# A minibinder for a Salinispira pacifica aldolase/epimerase domain

The starting design is a 63-residue minibinder for which modelling finds no reliable placement on the target, a dihydroneopterin aldolase/epimerase domain-containing protein from Salinispira pacifica. All structures and binding effects here are computed predictions, not measurements.

Target sequence: MPDISVYSDLSRGFLTFGPGFAGGEGEGMMIMTVGFQGLKISCIIGILEHERLTAQDIFCDLQVDIDVSPGAGISEEARSSRGSSPSEYARTENTAAEHTSDELSSTLDYRGLAEFAANFAVQGKYGLLENLAEDMISALQQRHPRIRSGMLEIRKPHAIADAEAALIRVKW

Starting design: MQVTVRPDNAEKGLYSVMFEDDDGEPVAMGVDYDNAEFSGEVSEENKKIILKRVKEFIEEAEQ

Predicted structure:
């Protein structure tokens, strides 16, 4: 009989997770997935001579997983302040919290993600889909340090005669 | 300034670069190295830096 209490052994390591994981302050992690599917981008892509001259439609799916736990975007100092003496509370002006909240809002804006992806691909005039994908992911992570992971897929129709599209998919 | 260089078609002198623009935003751009042509707007200062990095990339690949 398998000992289901293997999870009770894991309860010694409640440091990891459980449903409703204390929902507690800073110990729980809330991950939000933001993104889009089927974004059509008209851009130069490909290494063939005619491909360098005429834009092609590609289609992009993007999902990014963002840590949005309460206080996650706020520095550790701001969280500590909340737990410390309230003497400065009324006069701190919420600067750290407001700044972090604005960054989270920017990261949660799926329209902004789509605009970034489209502009990035158009400006880059990439030859290889894998180069476009790798650079776009790197740029997204630089722009949005709160991104923990994600999936990017780019489809290029008409790249293979009898296929709907060639594709590159990256999970990170 | 940090510049990432990738070969799109090295035989034709075509590279893709990624760098931070003057506002700190990551941008990508196509570079025709042989003609020193860029696919988008870039300051003359950044053009020089980027072309130098592409040259270094080419020289490393030739070794």
């Amino acid at each position: 009989m398998p000992d289901i209490s293997v999870y009770s052994d894991l309860s010694r390591g409640f440091l990891t997770f459980g449903p409703g994981f204390a929902g507690g302050e800073g110990e729980g992690m809330m991950i939000m997935t933001v993104g889009f599917q089927g974004l059509k981008i008209s851009c130069i892509i490909g290494i063939l001579e005619h491909e360098r001259l005429t834009a092609q439609d590609i289609f992009c799916d993007l999902q990014v997983d963002i840590d949005v736990s309460p206080g996650a975007g706020i520095s550790e100092e701001a969280r500590s302040s909340r737990g410390s003496s309230p003497s400065e509370y009324a006069r701190t002006e919420n600067t750290a919290a407001e700044h972090t909240s604005d960054e989270l809002s920017s990261t949660l804006d799926y329209r902004g993600l789509a605009e970034f992806a489209a502009n990035f691909a158009v400006q880059g005039k990439y030859g290889l889909l894998e180069n476009l994908a790798e650079d776009m992911i790197s740029a997204l992570q630089q722009r949005h340090p709160r991104i923990r992971s994600g999936m990017l897929e780019i489809r290029k129709p008409h790249a293979i005669a009898d296929a709907e599209a060639a594709l590159i998919r990256v999970k990170w | 300034m940090q510049v990432t260089v990738r070969p799109d078609n090295a035989e034709k002198g075509l590279y893709s670069v990624m760098f931070e623009d003057d506002d700190g935003e990551p941008v990508a751009m196509g570079v025709d190295y042989d003609n020193a042509e860029f696919s988008g707007e870039v300051s003359e200062e950044n053009k020089k830096i980027i072309l130098k990095r592409v040259k270094e990339f080419i020289e490393e690949a030739e070794q």

Each variant is made from, and compared with, the baseline: the best design so far.

## A binder loop and the first strand

Problem: What follows from S39D, in a binder loop?

Solution: A predicted loss. Neither the serine nor the aspartate version has a reliable pose, so contacts cannot explain the difference. Ser39 stays.

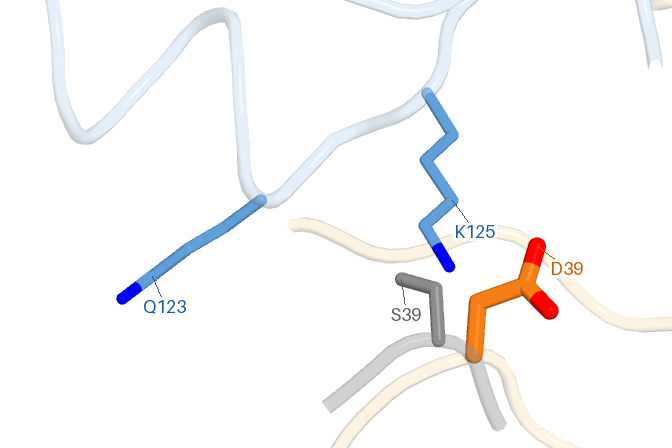
S39D near target Gln123 and Lys125, with the old side chain gray, the new one orange and target residues blue. Here and below, any dashes link polar atoms that lie close in one sampled model; only those that persist from model to model count as bonds in the text.

Problem: How does R6K, on the binder's first strand, compare?

Solution: It brings a predicted gain and becomes the baseline. The binder now has a defined pose, in which Lys6 rests against target Asn131 and forms salt bridges with Glu134 and Asp135. A positive side chain suits this acidic stretch of helix, but arginine is positive too, so the contacts leave the improvement unexplained.

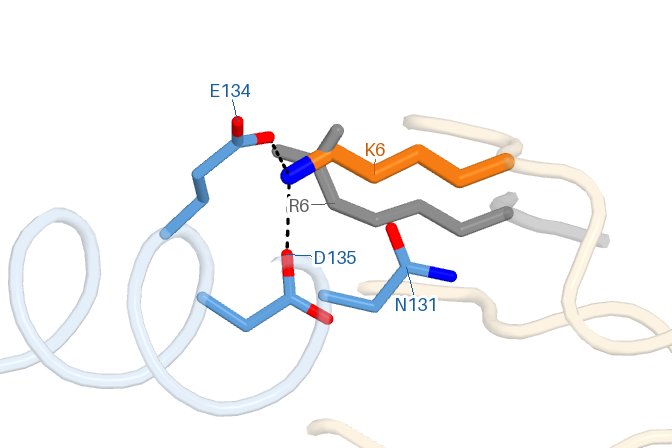
R6K with target Asn131, Glu134 and Asp135.

## Across the binder's strands

Problem: What does G30D do on the third strand?

Solution: The result is a predicted loss. Binder Gly30 makes a backbone-to-backbone hydrogen bond with target Gly124, whereas the variant has no dependable placement. Where two backbones approach so closely, there may be little room for a charged side chain.

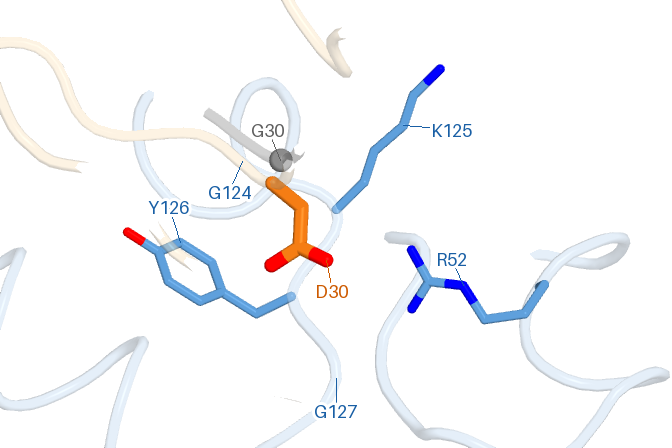
G30D with target Arg52 and Gly124 through Gly127.

Problem: On the second strand, what is the effect of M18H?

Solution: A large predicted loss. Binder Met18 lies against Asp135, Ser138 and Ala139 on a target helix; with histidine, the pose becomes uncertain. A flexible, nonpolar chain probably fits this surface better than a rigid, polar ring.

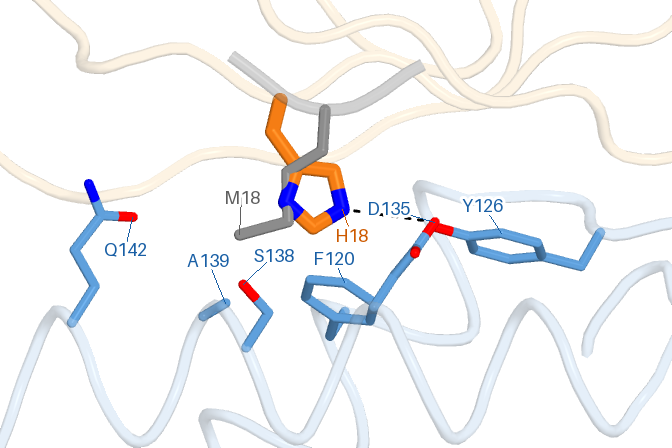
M18H with target residues including Phe120, Asp135, Ser138 and Ala139.

Problem: Further along that strand, how does E20S fare?

Solution: It gives a predicted loss. Binder Glu20 only grazes target Gln142, yet the serine variant cannot be placed reliably. So faint a contact does little to explain the outcome.

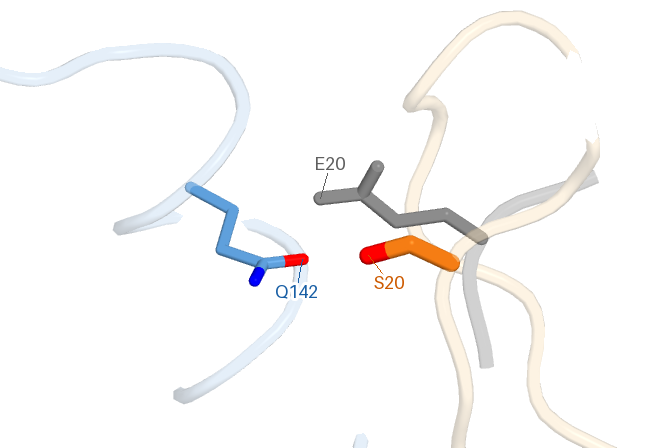
E20S beside target Gln142.

Problem: What happens with D8Y, on the first strand?

Solution: The predicted loss is large. Binder Asp8 nestles against the target loop at Tyr126 and Gly127, hydrogen bonding to Asn131 and to the backbone of Gly127 and Leu128. With tyrosine, no clear pose remains. Its ring is probably too bulky for a place occupied by a short polar group.

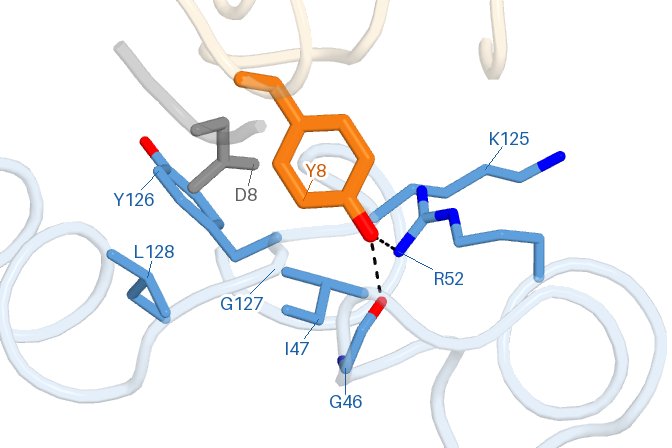
D8Y with target residues including Arg52, Tyr126, Gly127 and Leu128.

Problem: Next door, what comes of N9Q?

Solution: This is a large predicted loss. Binder Asn9 touches Ile47 in a target loop, and the glutamine variant has no settled pose. Both residues carry an amide, so the extra length may matter, although this contact hardly accounts for the size of the effect.

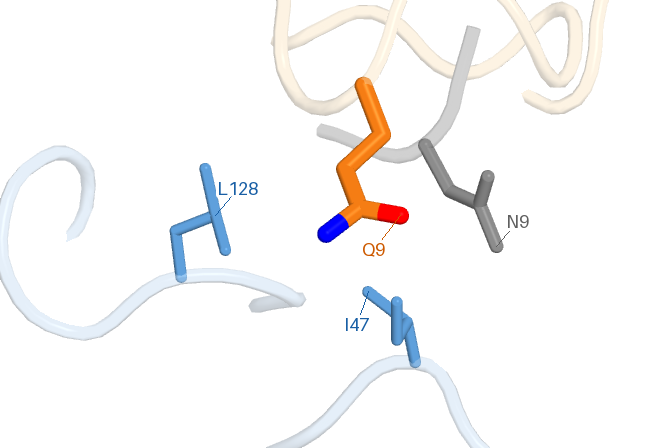
N9Q near target Ile47 and Leu128.

## Along the third strand

Problem: How does the design respond to E25R?

Solution: With a large predicted loss. Binder Glu25 forms a salt bridge with target Arg143, and the variant loses its defined placement. The mutation would bring positive charges together, making repulsion a plausible cause.

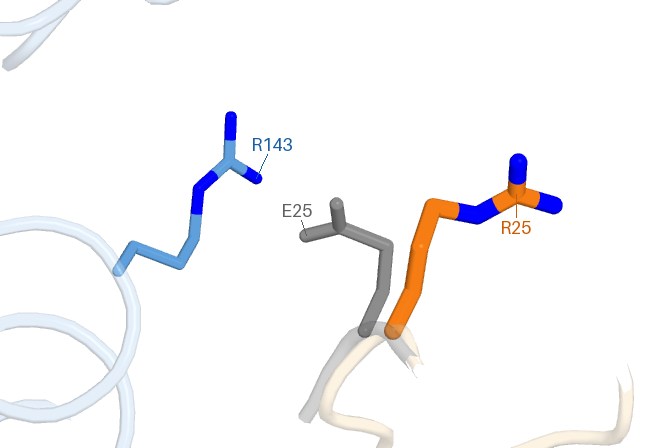
E25R near target Arg143, with the variant laid onto the earlier design's pose.

Problem: What is the outcome of A28R?

Solution: A large loss is predicted. Binder Ala28 sits against the ring of target Phe120, while the arginine variant finds no convincing pose. A methyl group suits close nonpolar packing; a long, charged chain probably crowds it.

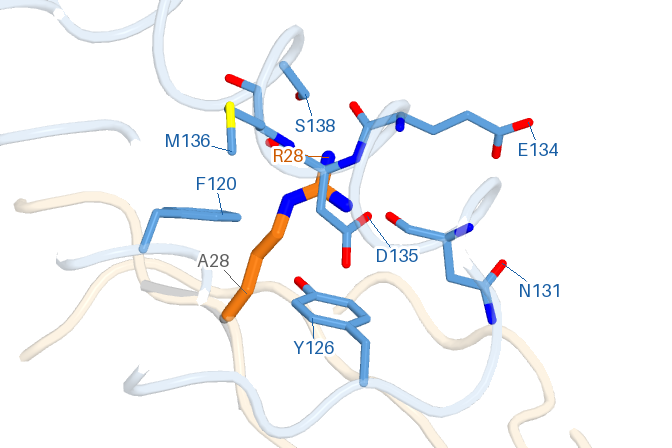
A28R near target Phe120, Tyr126 and Asp135, with the variant laid onto the earlier design's pose.

Problem: And M29R, one position along?

Solution: A predicted gain, so it joins Lys6 in the baseline. Binder Met29 merely brushes target Gly124, whereas Arg29 leans on Gln123, and binder Ala28 picks up contact with target Tyr126. The benefit may come from a snugger fit of the strand as a whole. Neighboring side chains on a strand point opposite ways, which may be why arginine fits here but not at 28.

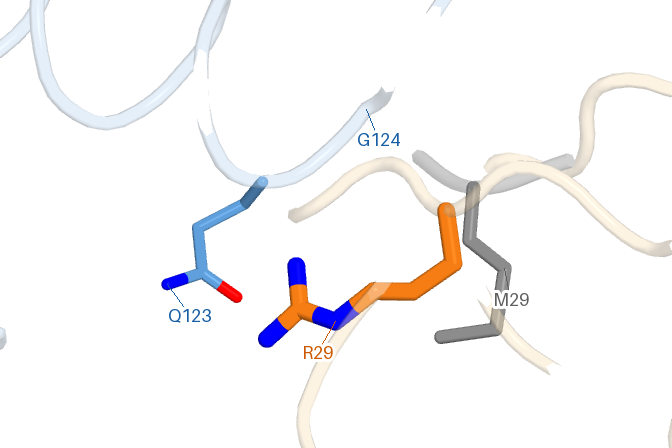
M29R with target Gln123 and Gly124.

## The target loop and acidic helix

Problem: What does D8N do on the first strand?

Solution: It produces a large predicted gain and is carried forward. Binder Asn8 keeps the packing against target Tyr126 and Gly127 and adds Arg52. The aspartate's hydrogen bonds to target Gly127, Leu128 and Asn131 give way to bonding with the Lys125 backbone. Asparagine is similar in size, but is neutral and can donate hydrogen bonds, which may suit this loop better.

The surrounding interface shifts too. Binder Lys6 gains packing against target Asp135, binder Ser16 gains a hydrogen bond to the target's Gly124 backbone, and binder Gly30 switches its backbone partner from target Gly124 to Gln123. Binder Pro7 loses its backbone hydrogen bond to target Asn131, and binder Asn9 leaves target Ile47. The gain belongs to this mutation, but cannot be assigned to any single contact.

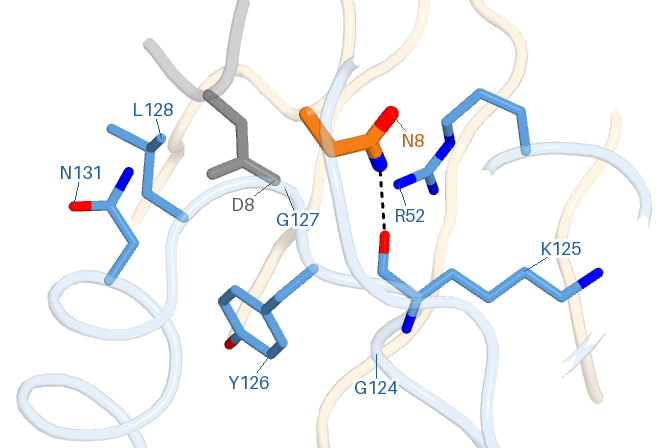
D8N with target residues including Arg52, Lys125, Tyr126, Gly127 and Asn131.

Problem: How does K6R, restoring the original residue, compare on this baseline?

Solution: Predicted binding is essentially unchanged, and Lys6 stays. Arg6 keeps the salt bridges with target Glu134 and Asp135 and the packing against Asn131 and Asp135. It also reaches target Tyr126, while binder Leu14 meets target Arg52, without clear benefit. Either positive residue serves here, so lysine's earlier advantage appears to depend on the rest of the design.

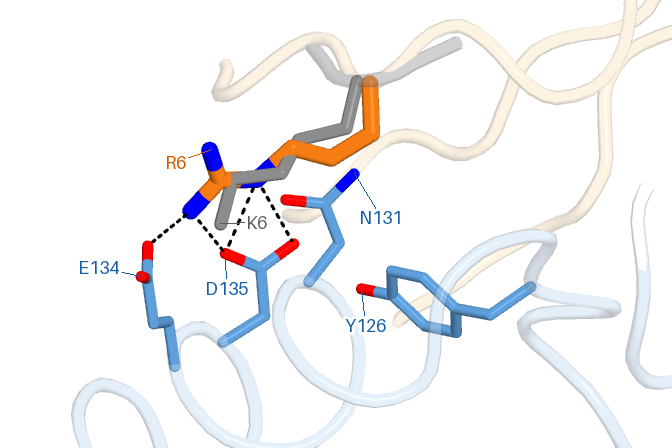
K6R with target Tyr126, Asn131, Glu134 and Asp135.

## The second and third strands

Problem: What is the effect of E25S, on the third strand?

Solution: There is no appreciable predicted change, and Glu25 is kept. The salt bridge to target Arg143 dwindles to a glancing contact with serine. The bridge thus seems dispensable on this baseline, suggesting that the E25R loss owes more to the added charge or bulk than to the missing glutamate.

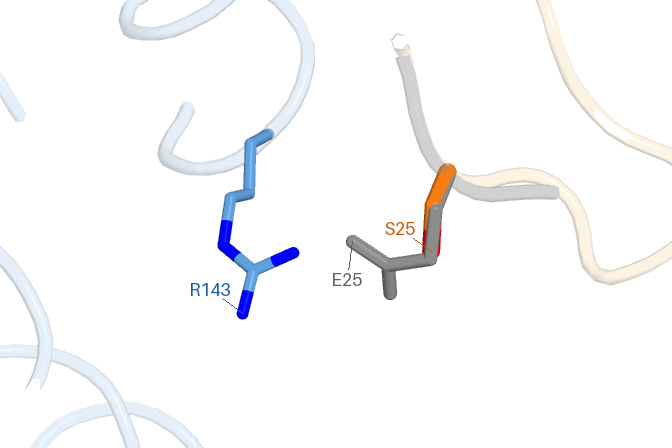
E25S beside target Arg143.

Problem: How does M18E fare on the second strand?

Solution: It causes a large predicted loss. Binder Met18 now contacts target Phe120 as well as Asp135, Ser138 and Ala139, and the glutamate variant has no trustworthy pose. A carboxylate would be costly to bury and could repel Asp135. Together with histidine, this points to a need for nonpolar packing.

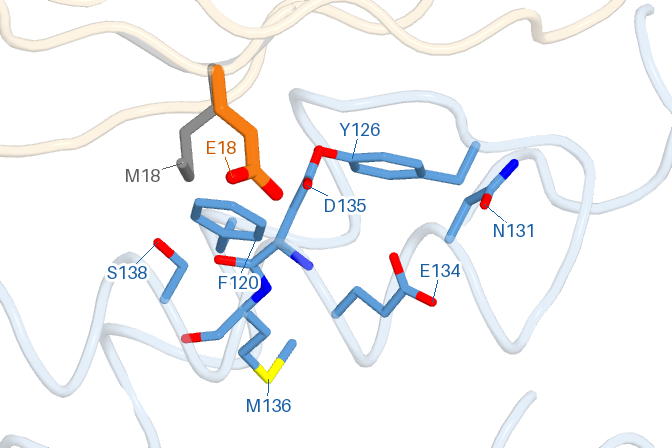
M18E near target Phe120, Asp135 and Ser138, with the variant laid onto the earlier design's pose.

Problem: On the same strand, what follows from S16K?

Solution: The variant shows a large predicted loss. Binder Ser16 hydrogen bonds to the backbone of target Gly124 and Lys125 and tucks against Tyr126. Lys16 instead forms a salt bridge with target Asp135, with the binder in a different pose. The long chain probably cannot fit serine's place, and the new charge pair does not compensate.

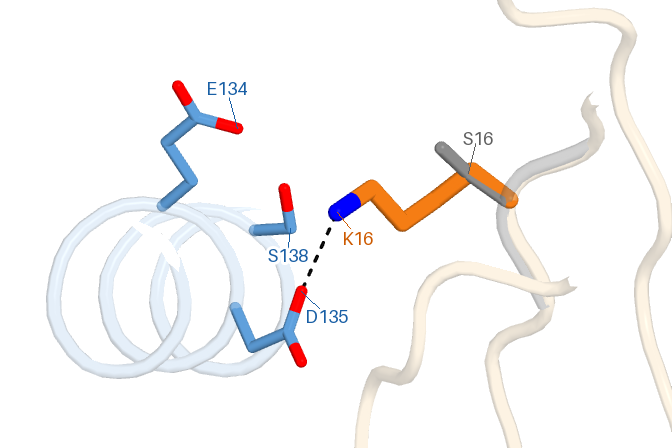
S16K with target Glu134, Asp135 and Ser138, with the old binder laid onto the new pose.

Problem: What about S16F?

Solution: Here the prediction is a large loss, with no reliable pose. Phenylalanine lacks the hydroxyl that serine offers the target backbone at Gly124 and Lys125. Since charged and nonpolar replacements both fare poorly, small size and short-range hydrogen bonding are probably what matter.

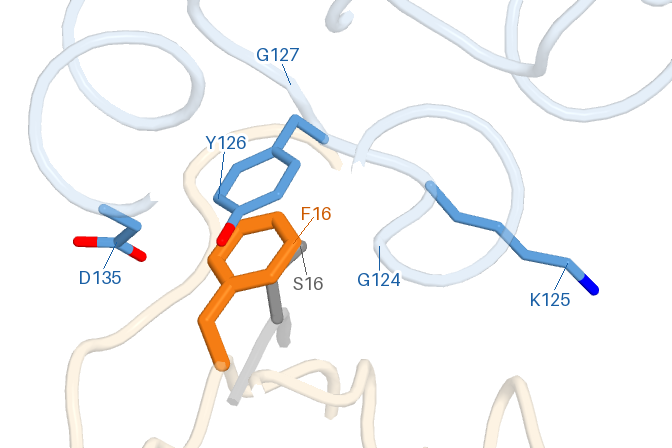
S16F with target Gly124 through Gly127 and Asp135.

## What this target wants

The best design is R6K/D8N/M29R, a large predicted gain over the start, with a confidently modelled interface.

Final design: MQVTVKPNNAEKGLYSVMFEDDDGEPVARGVDYDNAEFSGEVSEENKKIILKRVKEFIEEAEQ

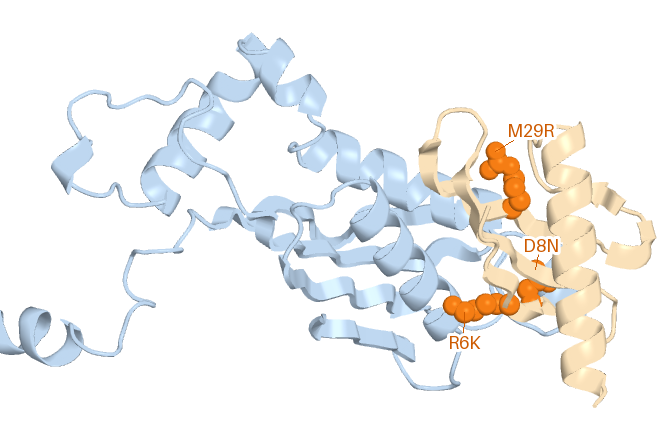
The final complex, with the target pale blue, the binder pale orange and side chains that differ from the start as orange spheres.

Along the target's Gln123 to Gly127 stretch, the predictions favor small binder residues that hydrogen bond to backbone: Asn8, Ser16 and, through its own backbone, Gly30. Binder Ser39 also bonds to the backbone of target Gln123 and rests against Lys125. Arginine is favored over methionine at binder position 29, although it is not among the final design's main contacts.

Around target Phe120 and the helix running from Asn131 to Arg143, they favor nonpolar packing by a flexible Met18 and a small Ala28, with binder Pro26 lying against target Ala139, Gln142 and Arg143. Lysine or arginine at binder position 6 complements target Glu134 and Asp135, while position 25 accepts glutamate or serine.

On the binder, the predictions argue against bulk at 8, 16 and 28, polar or charged replacements at 18, arginine at 25, and aspartate at 30. They also favor keeping Asn9, Glu20 and Ser39, though the contacts say less about why.